# Side-chain recognition between a minibinder and a RelE/StbE toxin

The target is the RelE/StbE family mRNA interferase toxin of a type II toxin-antitoxin system from Lactobacillus crispatus.

Target sequence: MKRRELRYEEACKKDLKFLSKVDRTIITDVKAAVDILLDYELLPDEYKDHPLQRLYSGYNDFHVRDPEKGEKPDDKNDVVIYKLQNSGKKLLLVRVGSHLKLFHDQYSSK

Starting binder sequence: NMTEEEREARLRELRLQALVLPRRIRKQERKIKRKGGKASTAERDKLAQLRLEHAQVEAEIAELE

This is the structural model for those sequences.
Amino acid sequence: MKRRELRYEEACKKDLKFLSKVDRTIITDVKAAVDILLDYELLPDEYKDHPLQRLYSGYNDFHVRDPEKGEKPDDKNDVVIYKLQNSGKKLLLVRVGSHLKLFHDQYSSK
Amino acid sequence: NMTEEEREARLRELRLQALVLPRRIRKQERKIKRKGGKASTAERDKLAQLRLEHAQVEAEIAELE
């Protein structure tokens, strides 16, 4: 499989800048996951990569980190929203942030 | 003796593991840091095991490249 071409939406660039100021260690985890998606067809199961529905049909999200024991998933669970384009030749990163912030009200509707 | 195709397939698998193991290590490191002195021996042993596994993967990559 040939390495995909990486692209960022502007919102993702802003998200990454925000995260780098708050917790730069998350950027390391994001980069590692993105490197897998650039060279491999699938993320390992622990990333919980899955397609999104409704308004975000055609997009996927995966978990950068799992919540620690006793933590609420939505408060501490950073995700990346992405899309494959051009028959999988391009990887577009759309957003990165806490599940709660990214999916509050806007993504919970059916 | 490994064929070129077998070597390339093994390298591809090892390189995937090399990308995943640091995530597992960082997760375990954060767990231990959050617990401080309350981290169990088993939790510290798991971190050591993950680090050893990562080092073994990197060593095998170096042998096959």

All structures and outcomes here come from computed predictions of the interface, not from measurements of binding.

## 1. R12E and R34K

With R12E and R34K in the binder's first helix, the modelled interface deteriorates. R12 lies against target Y40 and hydrogen-bonds to the backbone of target D39, while R34 forms a salt bridge with target E68. Neither replacement keeps a steady contact, and binder L16 loses its hold on target I36 and Y40. Glutamate may be unwelcome near the acidic D39, although the two mutations cannot be judged separately. The starting binder remains the parent sequence.

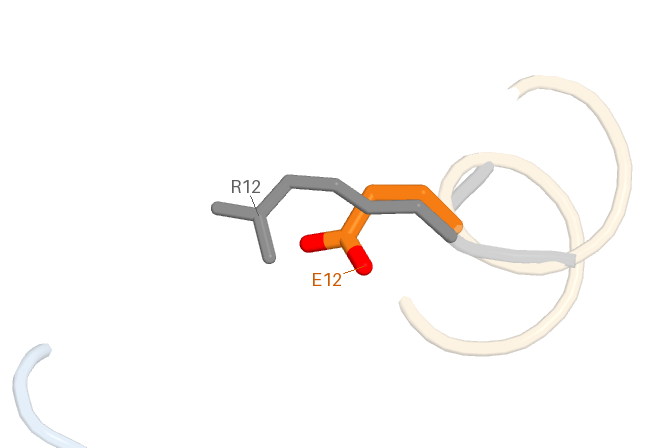
R12E, with the old binder laid onto the new pose, the old side chain gray and the new one orange; target residues, blue in close-ups, are too distant to be drawn here. These views use one predicted model apiece and draw its polar contacts as dashes; the description keeps to bonds found in a majority of the models.

## 2. L16M and R26P

L16M and R26P make the modelled interface deteriorate sharply. In the parent sequence, L16 rests against target I36 and Y40, and R26 pairs with target D29. The mutant cannot be placed reliably on the target. Proline removes both a charge and a backbone hydrogen-bond donor, so it may disturb the helix as well as the ion pair.

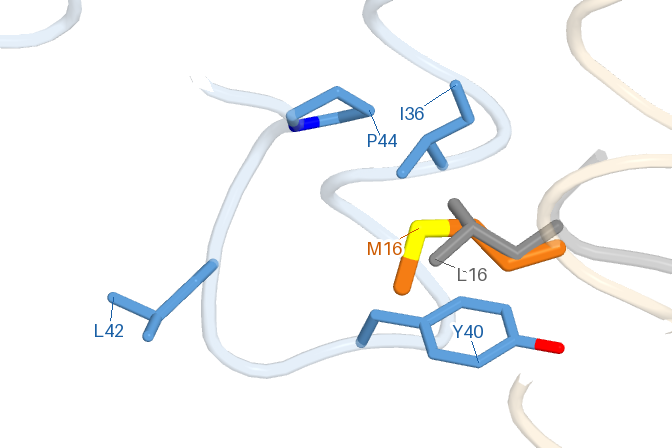
L16M with target I36, Y40, L42 and P44.

## 3. L19I and R24V

This design carries L19I and R24V, and the modelled interface deteriorates greatly. L19 normally touches target D35 and I36, and R24 forms a salt bridge with target E46. No dependable arrangement emerges for the mutant. Valine cannot replace the charge, and both new side chains branch at the β-carbon, which may suit the helix poorly.

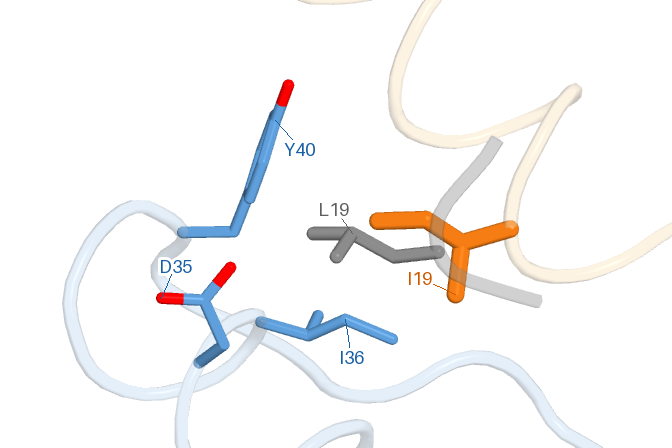
L19I with target D35, I36 and Y40.

## 4. L16M, R24K, R26K and R34F

Together, L16M, R24K, R26K and R34F bring a large deterioration in the modelled interface. The three arginines pair with target E46, D29 and E68, respectively, and L16 supplies nonpolar contact. Although the lysines conserve charge, the binder's position becomes uncertain, leaving no contacts from which to identify the cause.

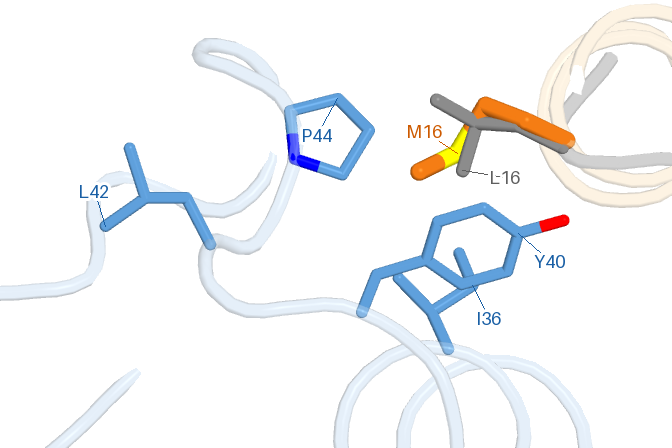
L16M with target I36, Y40, L42 and P44.

## 5. L16Y and R24Q

After L16Y and R24Q, the modelled interface deteriorates markedly. Y16 keeps leucine's contacts with target I36 and Y40 and also reaches target P44. Q24, however, offers target E46 a neutral hydrogen bond in place of a salt bridge, and binder R23 loses its contacts with that glutamate and its ion pair with target D66. Since the tyrosine appears to fit, the loosening around E46 is the likelier cause.

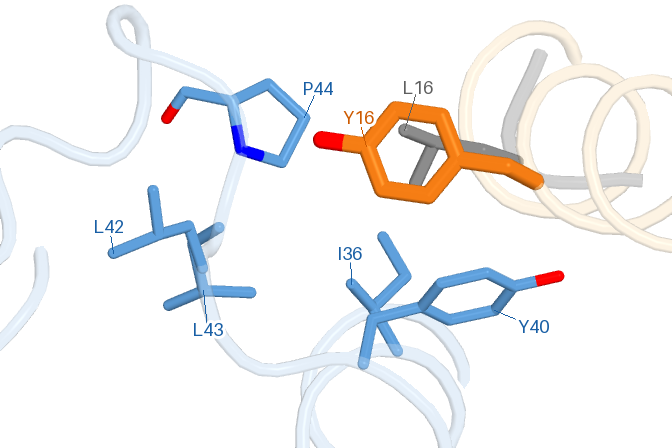
L16Y with target I36, Y40, L42, L43 and P44.

## 6. R23L, R26L and R30Q

R23L, R26L and R30Q cause a severe deterioration of the modelled interface. In the parent sequence, R23 hydrogen-bonds to the target backbone at E46 and H63, lies against target Y47 and pairs with target D66. Binder R26 and R30 both pair with target D29. The mutant has no reliable placement, plausibly because so much positive charge is withdrawn from an acidic surface at once.

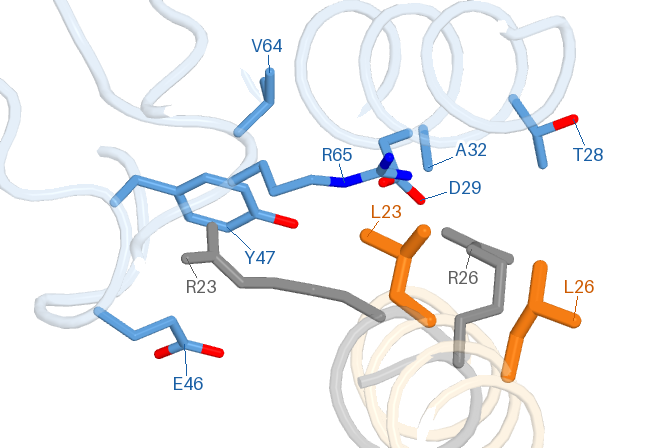
R23L and R26L with target T28, D29, A32, E46, Y47, V64 and R65.

## 7. R24K, R26Y and R34V

When R24K, R26Y and R34V are combined, the modelled interface deteriorates steeply. Tyrosine and valine cannot reproduce the arginine salt bridges to target D29 and E68, and lysine has a shorter reach toward target E46. These losses may add up, but the predicted complex is too uncertain to show what the new residues do.

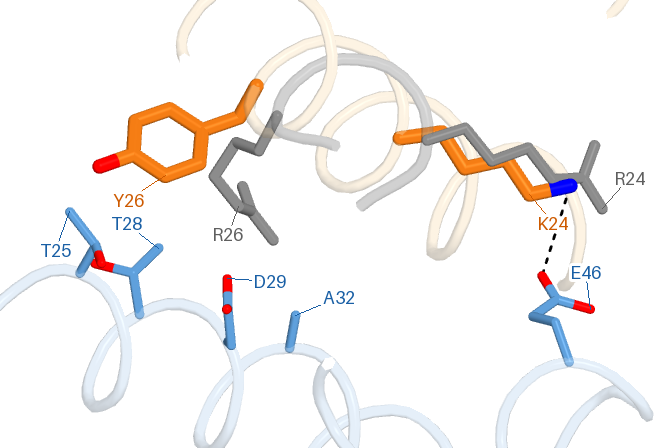
R26Y and R24K with target T25, T28, D29, A32 and E46.

## 8. R26E and R34A

With R26E and R34A, the modelled interface deteriorates substantially. Position 26 lets go of target T28 and D29, and position 34 of target E68. Binder R23 now pairs with D29 and abandons target E46 and Y47. One reading is that R23 takes over the vacated salt bridge at the expense of its own site.

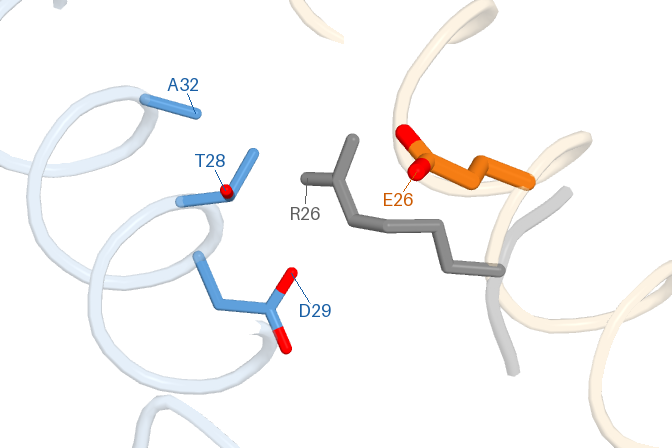
R26E with target T28, D29 and A32.

## 9. R23Q and R24K

The pair R23Q and R24K produces a large deterioration in the modelled interface. K24 preserves the salt bridge to target E46, and Q23 hydrogen-bonds to target Y47 and the backbone of target V64. Arginine's bonds to the target backbone at E46 and H63 disappear, and neither position 23 nor binder K27 now pairs with target D66. Glutamine may be too small to compensate, though K24 could share the blame.

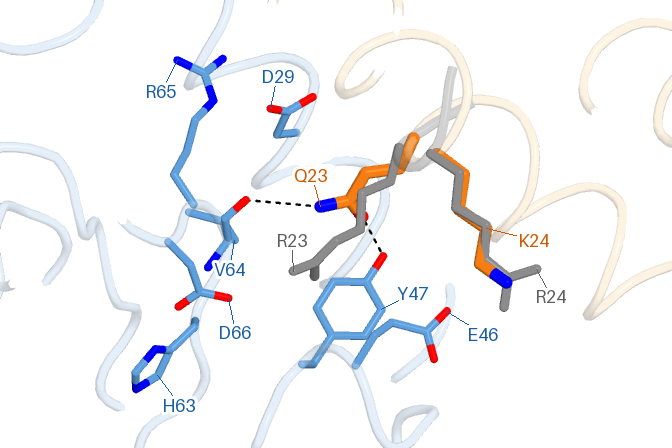
R23Q and R24K with target D29, E46, Y47 and H63 to D66.

## 10. R23Y, K27L and R34I

This design introduces R23Y, K27L and R34I, and the modelled interface deteriorates sharply. The original residues form salt bridges with target D66 and E68, which none of the neutral replacements can make. The binder finds no well-defined position, so the share of each mutation is unknown.

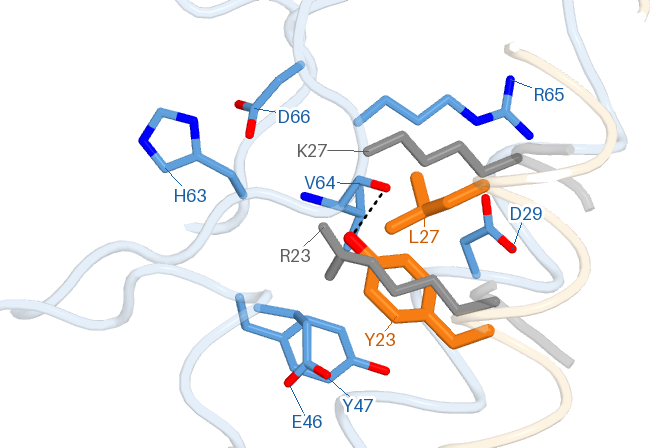
R23Y and K27L with target D29, E46, Y47 and H63 to D66.

## 11. R12Y and R23Y

With R12Y and R23Y, the modelled interface improves. Y12 preserves arginine's contacts with target Y40 and the backbone of target D39. Y23 settles against target D29 and Y47 and hydrogen-bonds to the backbone of target V64. The salt bridges from binder positions 23 and 27 to target D66 are lost, suggesting that a broad ring with a polar tip can stand in for charge here. Both mutations enter the parent sequence, although neither can be credited alone.

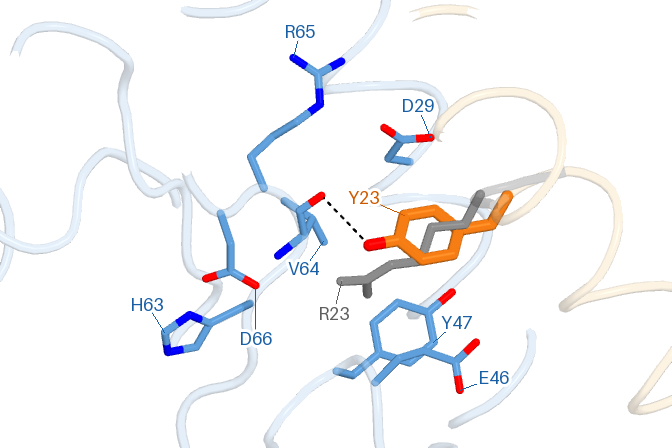
R23Y with target D29, E46, Y47 and H63 to D66.

## 12. R24G, K27V and R30K

On adding R24G, K27V and R30K, the modelled interface deteriorates greatly. K27 has no steady partner in the new parent sequence, but R24 pairs with target E46, and R30 pairs with target D29 while lying beside the like-charged target R65. The mutant's placement is unreliable. Glycine removes the E46 salt bridge, and both glycine and valine may weaken the helix.

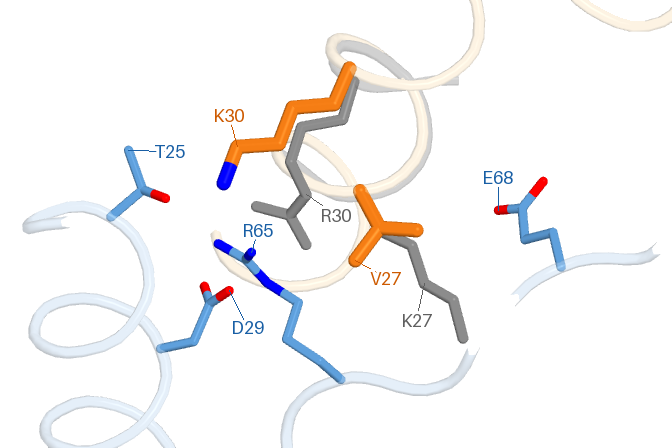
R30K and K27V, with the variant laid onto the earlier design's pose, beside target T25, D29, R65 and E68.

## 13. L16M, L19K and R26E

L16M, L19K and R26E lead to a severe deterioration of the modelled interface. The two leucines normally cover target I36, and R26 pairs with target D29. A charged lysine beside the nonpolar I36 may be costly, but without a trustworthy arrangement its effect cannot be separated from the others.

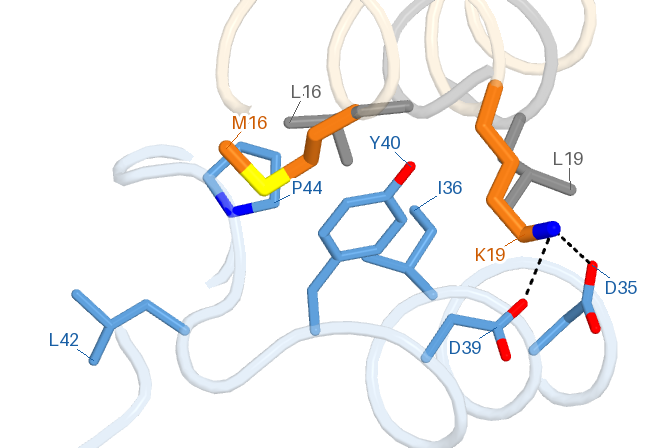
L19K and L16M with target D35, I36, D39, Y40, L42 and P44.

## 14. E5A, L16Y, Y23W and E53Q

This design combines E5A, L16Y, Y23W and E53Q, and the modelled interface improves. Y16 retains the contacts with target I36 and Y40 and adds a hydrogen bond to the backbone of target L42, which leucine's side chain cannot make. W23 gives up the bond to target V64 but spreads across target D29, E46 and Y47. Binder positions 5 and 53, the latter in the second helix, make no steady contact before or after, so the aromatic mutations are the likelier contributors. All four pass into the parent sequence.

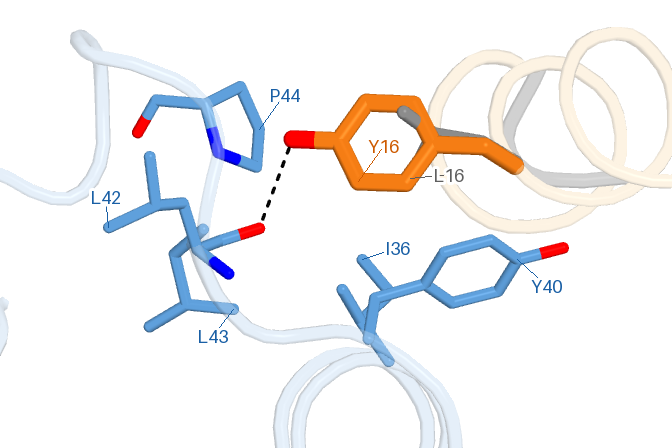
L16Y with target I36, Y40, L42, L43 and P44.

## 15. R34K and Q49A

R34K and Q49A leave the modelled interface essentially unchanged. K34 still touches target E68 but moves its salt bridge to target E71, apparently an even exchange. Position 49, in the binder's second helix, has no lasting target contact in either form. Neither mutation is carried forward.

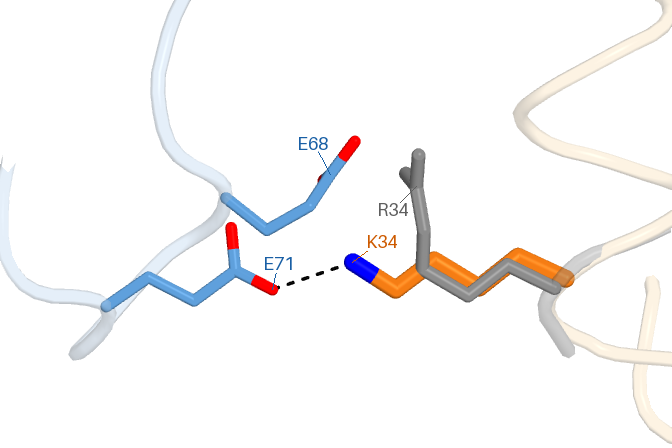
R34K with target E68 and E71.

## 16. W23Y and R26E

Under W23Y and R26E, the modelled interface deteriorates markedly. Y23 keeps target Y47 and bonds to the backbone of target V64, but lacks tryptophan's contacts with target D29 and E46. E26 loses arginine's hold on target T28 and D29. Binder L19 and R30 also slip from target D35 and R65, respectively. A restored salt bridge between binder K27 and target D66 seems insufficient to offset these losses, and the parent sequence stands.

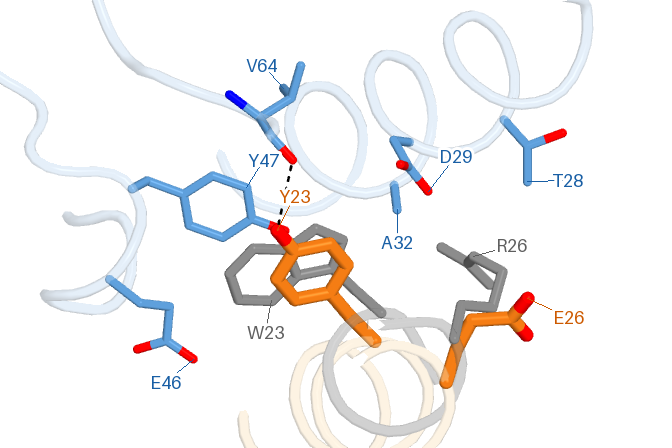
W23Y and R26E with target T28, D29, A32, E46, Y47 and V64.

## 17. P22K, W23Y and R26E

With P22K, W23Y and R26E, the modelled interface improves, and all three mutations are kept. Neither K22 nor E26 has a steady target partner. Y23, however, leaves the site that tryptophan occupies and lies against target A32, D35 and I36, hydrogen-bonding to D35. Binder K27 gains a bond to the backbone of target V64, and binder R30 no longer sits close to the positive charge of target R65. Binder Y12 loses its backbone bond to target Y40, and L19 its contact with D35.

Only P22K distinguishes this design from design 16, so it accounts for the reversal in this background. Because P22 makes no steady contact either, the effect is probably indirect: replacing proline may relax the helix and present its side chains differently.

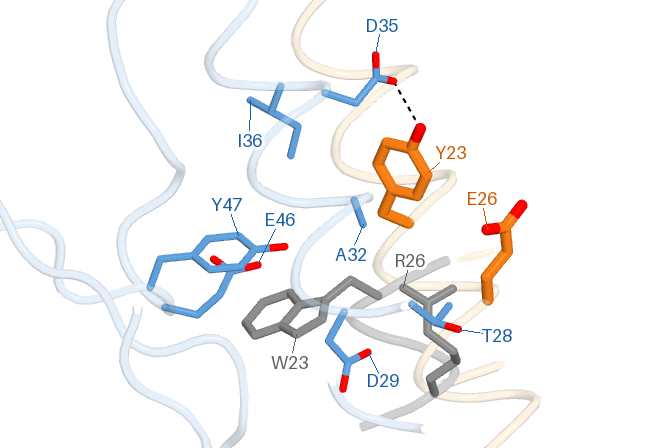
W23Y and R26E with target T28, D29, A32, D35, I36, E46 and Y47.

## The resulting binder

Design 17 is the best overall, with a confidently modelled interface that is greatly improved over the start. It carries E5A, R12Y, L16Y, P22K, R23Y, R26E and E53Q.

Final binder sequence: NMTEAEREARLYELRYQALVLKYRIEKQERKIKRKGGKASTAERDKLAQLRLQHAQVEAEIAELE

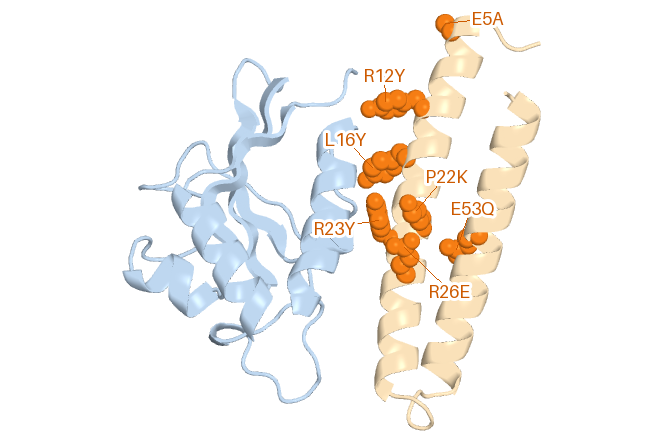
The whole final complex, with the target pale blue, the binder pale orange and the side chains that differ from the start as orange spheres.

## What the target asks of a binder

The predictions favor an interface carried by the binder's first helix, with aromatic and nonpolar residues followed by basic ones. Tyrosines at 12 and 16 meet target Y40, and Y16 also bonds to the target backbone at L42. Binder L19 covers target I36 and Y40, and V20 meets target P44. Position 23 favors an aromatic ring suited to its context: with K22 in place of proline, tyrosine reaches target A32, D35 and I36.

Further along, the predictions favor keeping R24 for target E46, K27 for the target backbone at V64, and R30 for target D29. Every design that alters binder position 19, 24, 27 or 30 deteriorates greatly, though always with other mutations present. Position 34 can accept lysine and makes no steady contact in the final complex.

The predictions weigh against proline or glycine in the middle of the contact helix, glutamate at 12, lysine at 19, and stripping several positive charges from positions 23 to 34 at once. Most of these cautions also rest on combined mutations. Glutamate at 26 is tolerated only in the design that also carries P22K, so arginine is the safer choice there while P22 remains.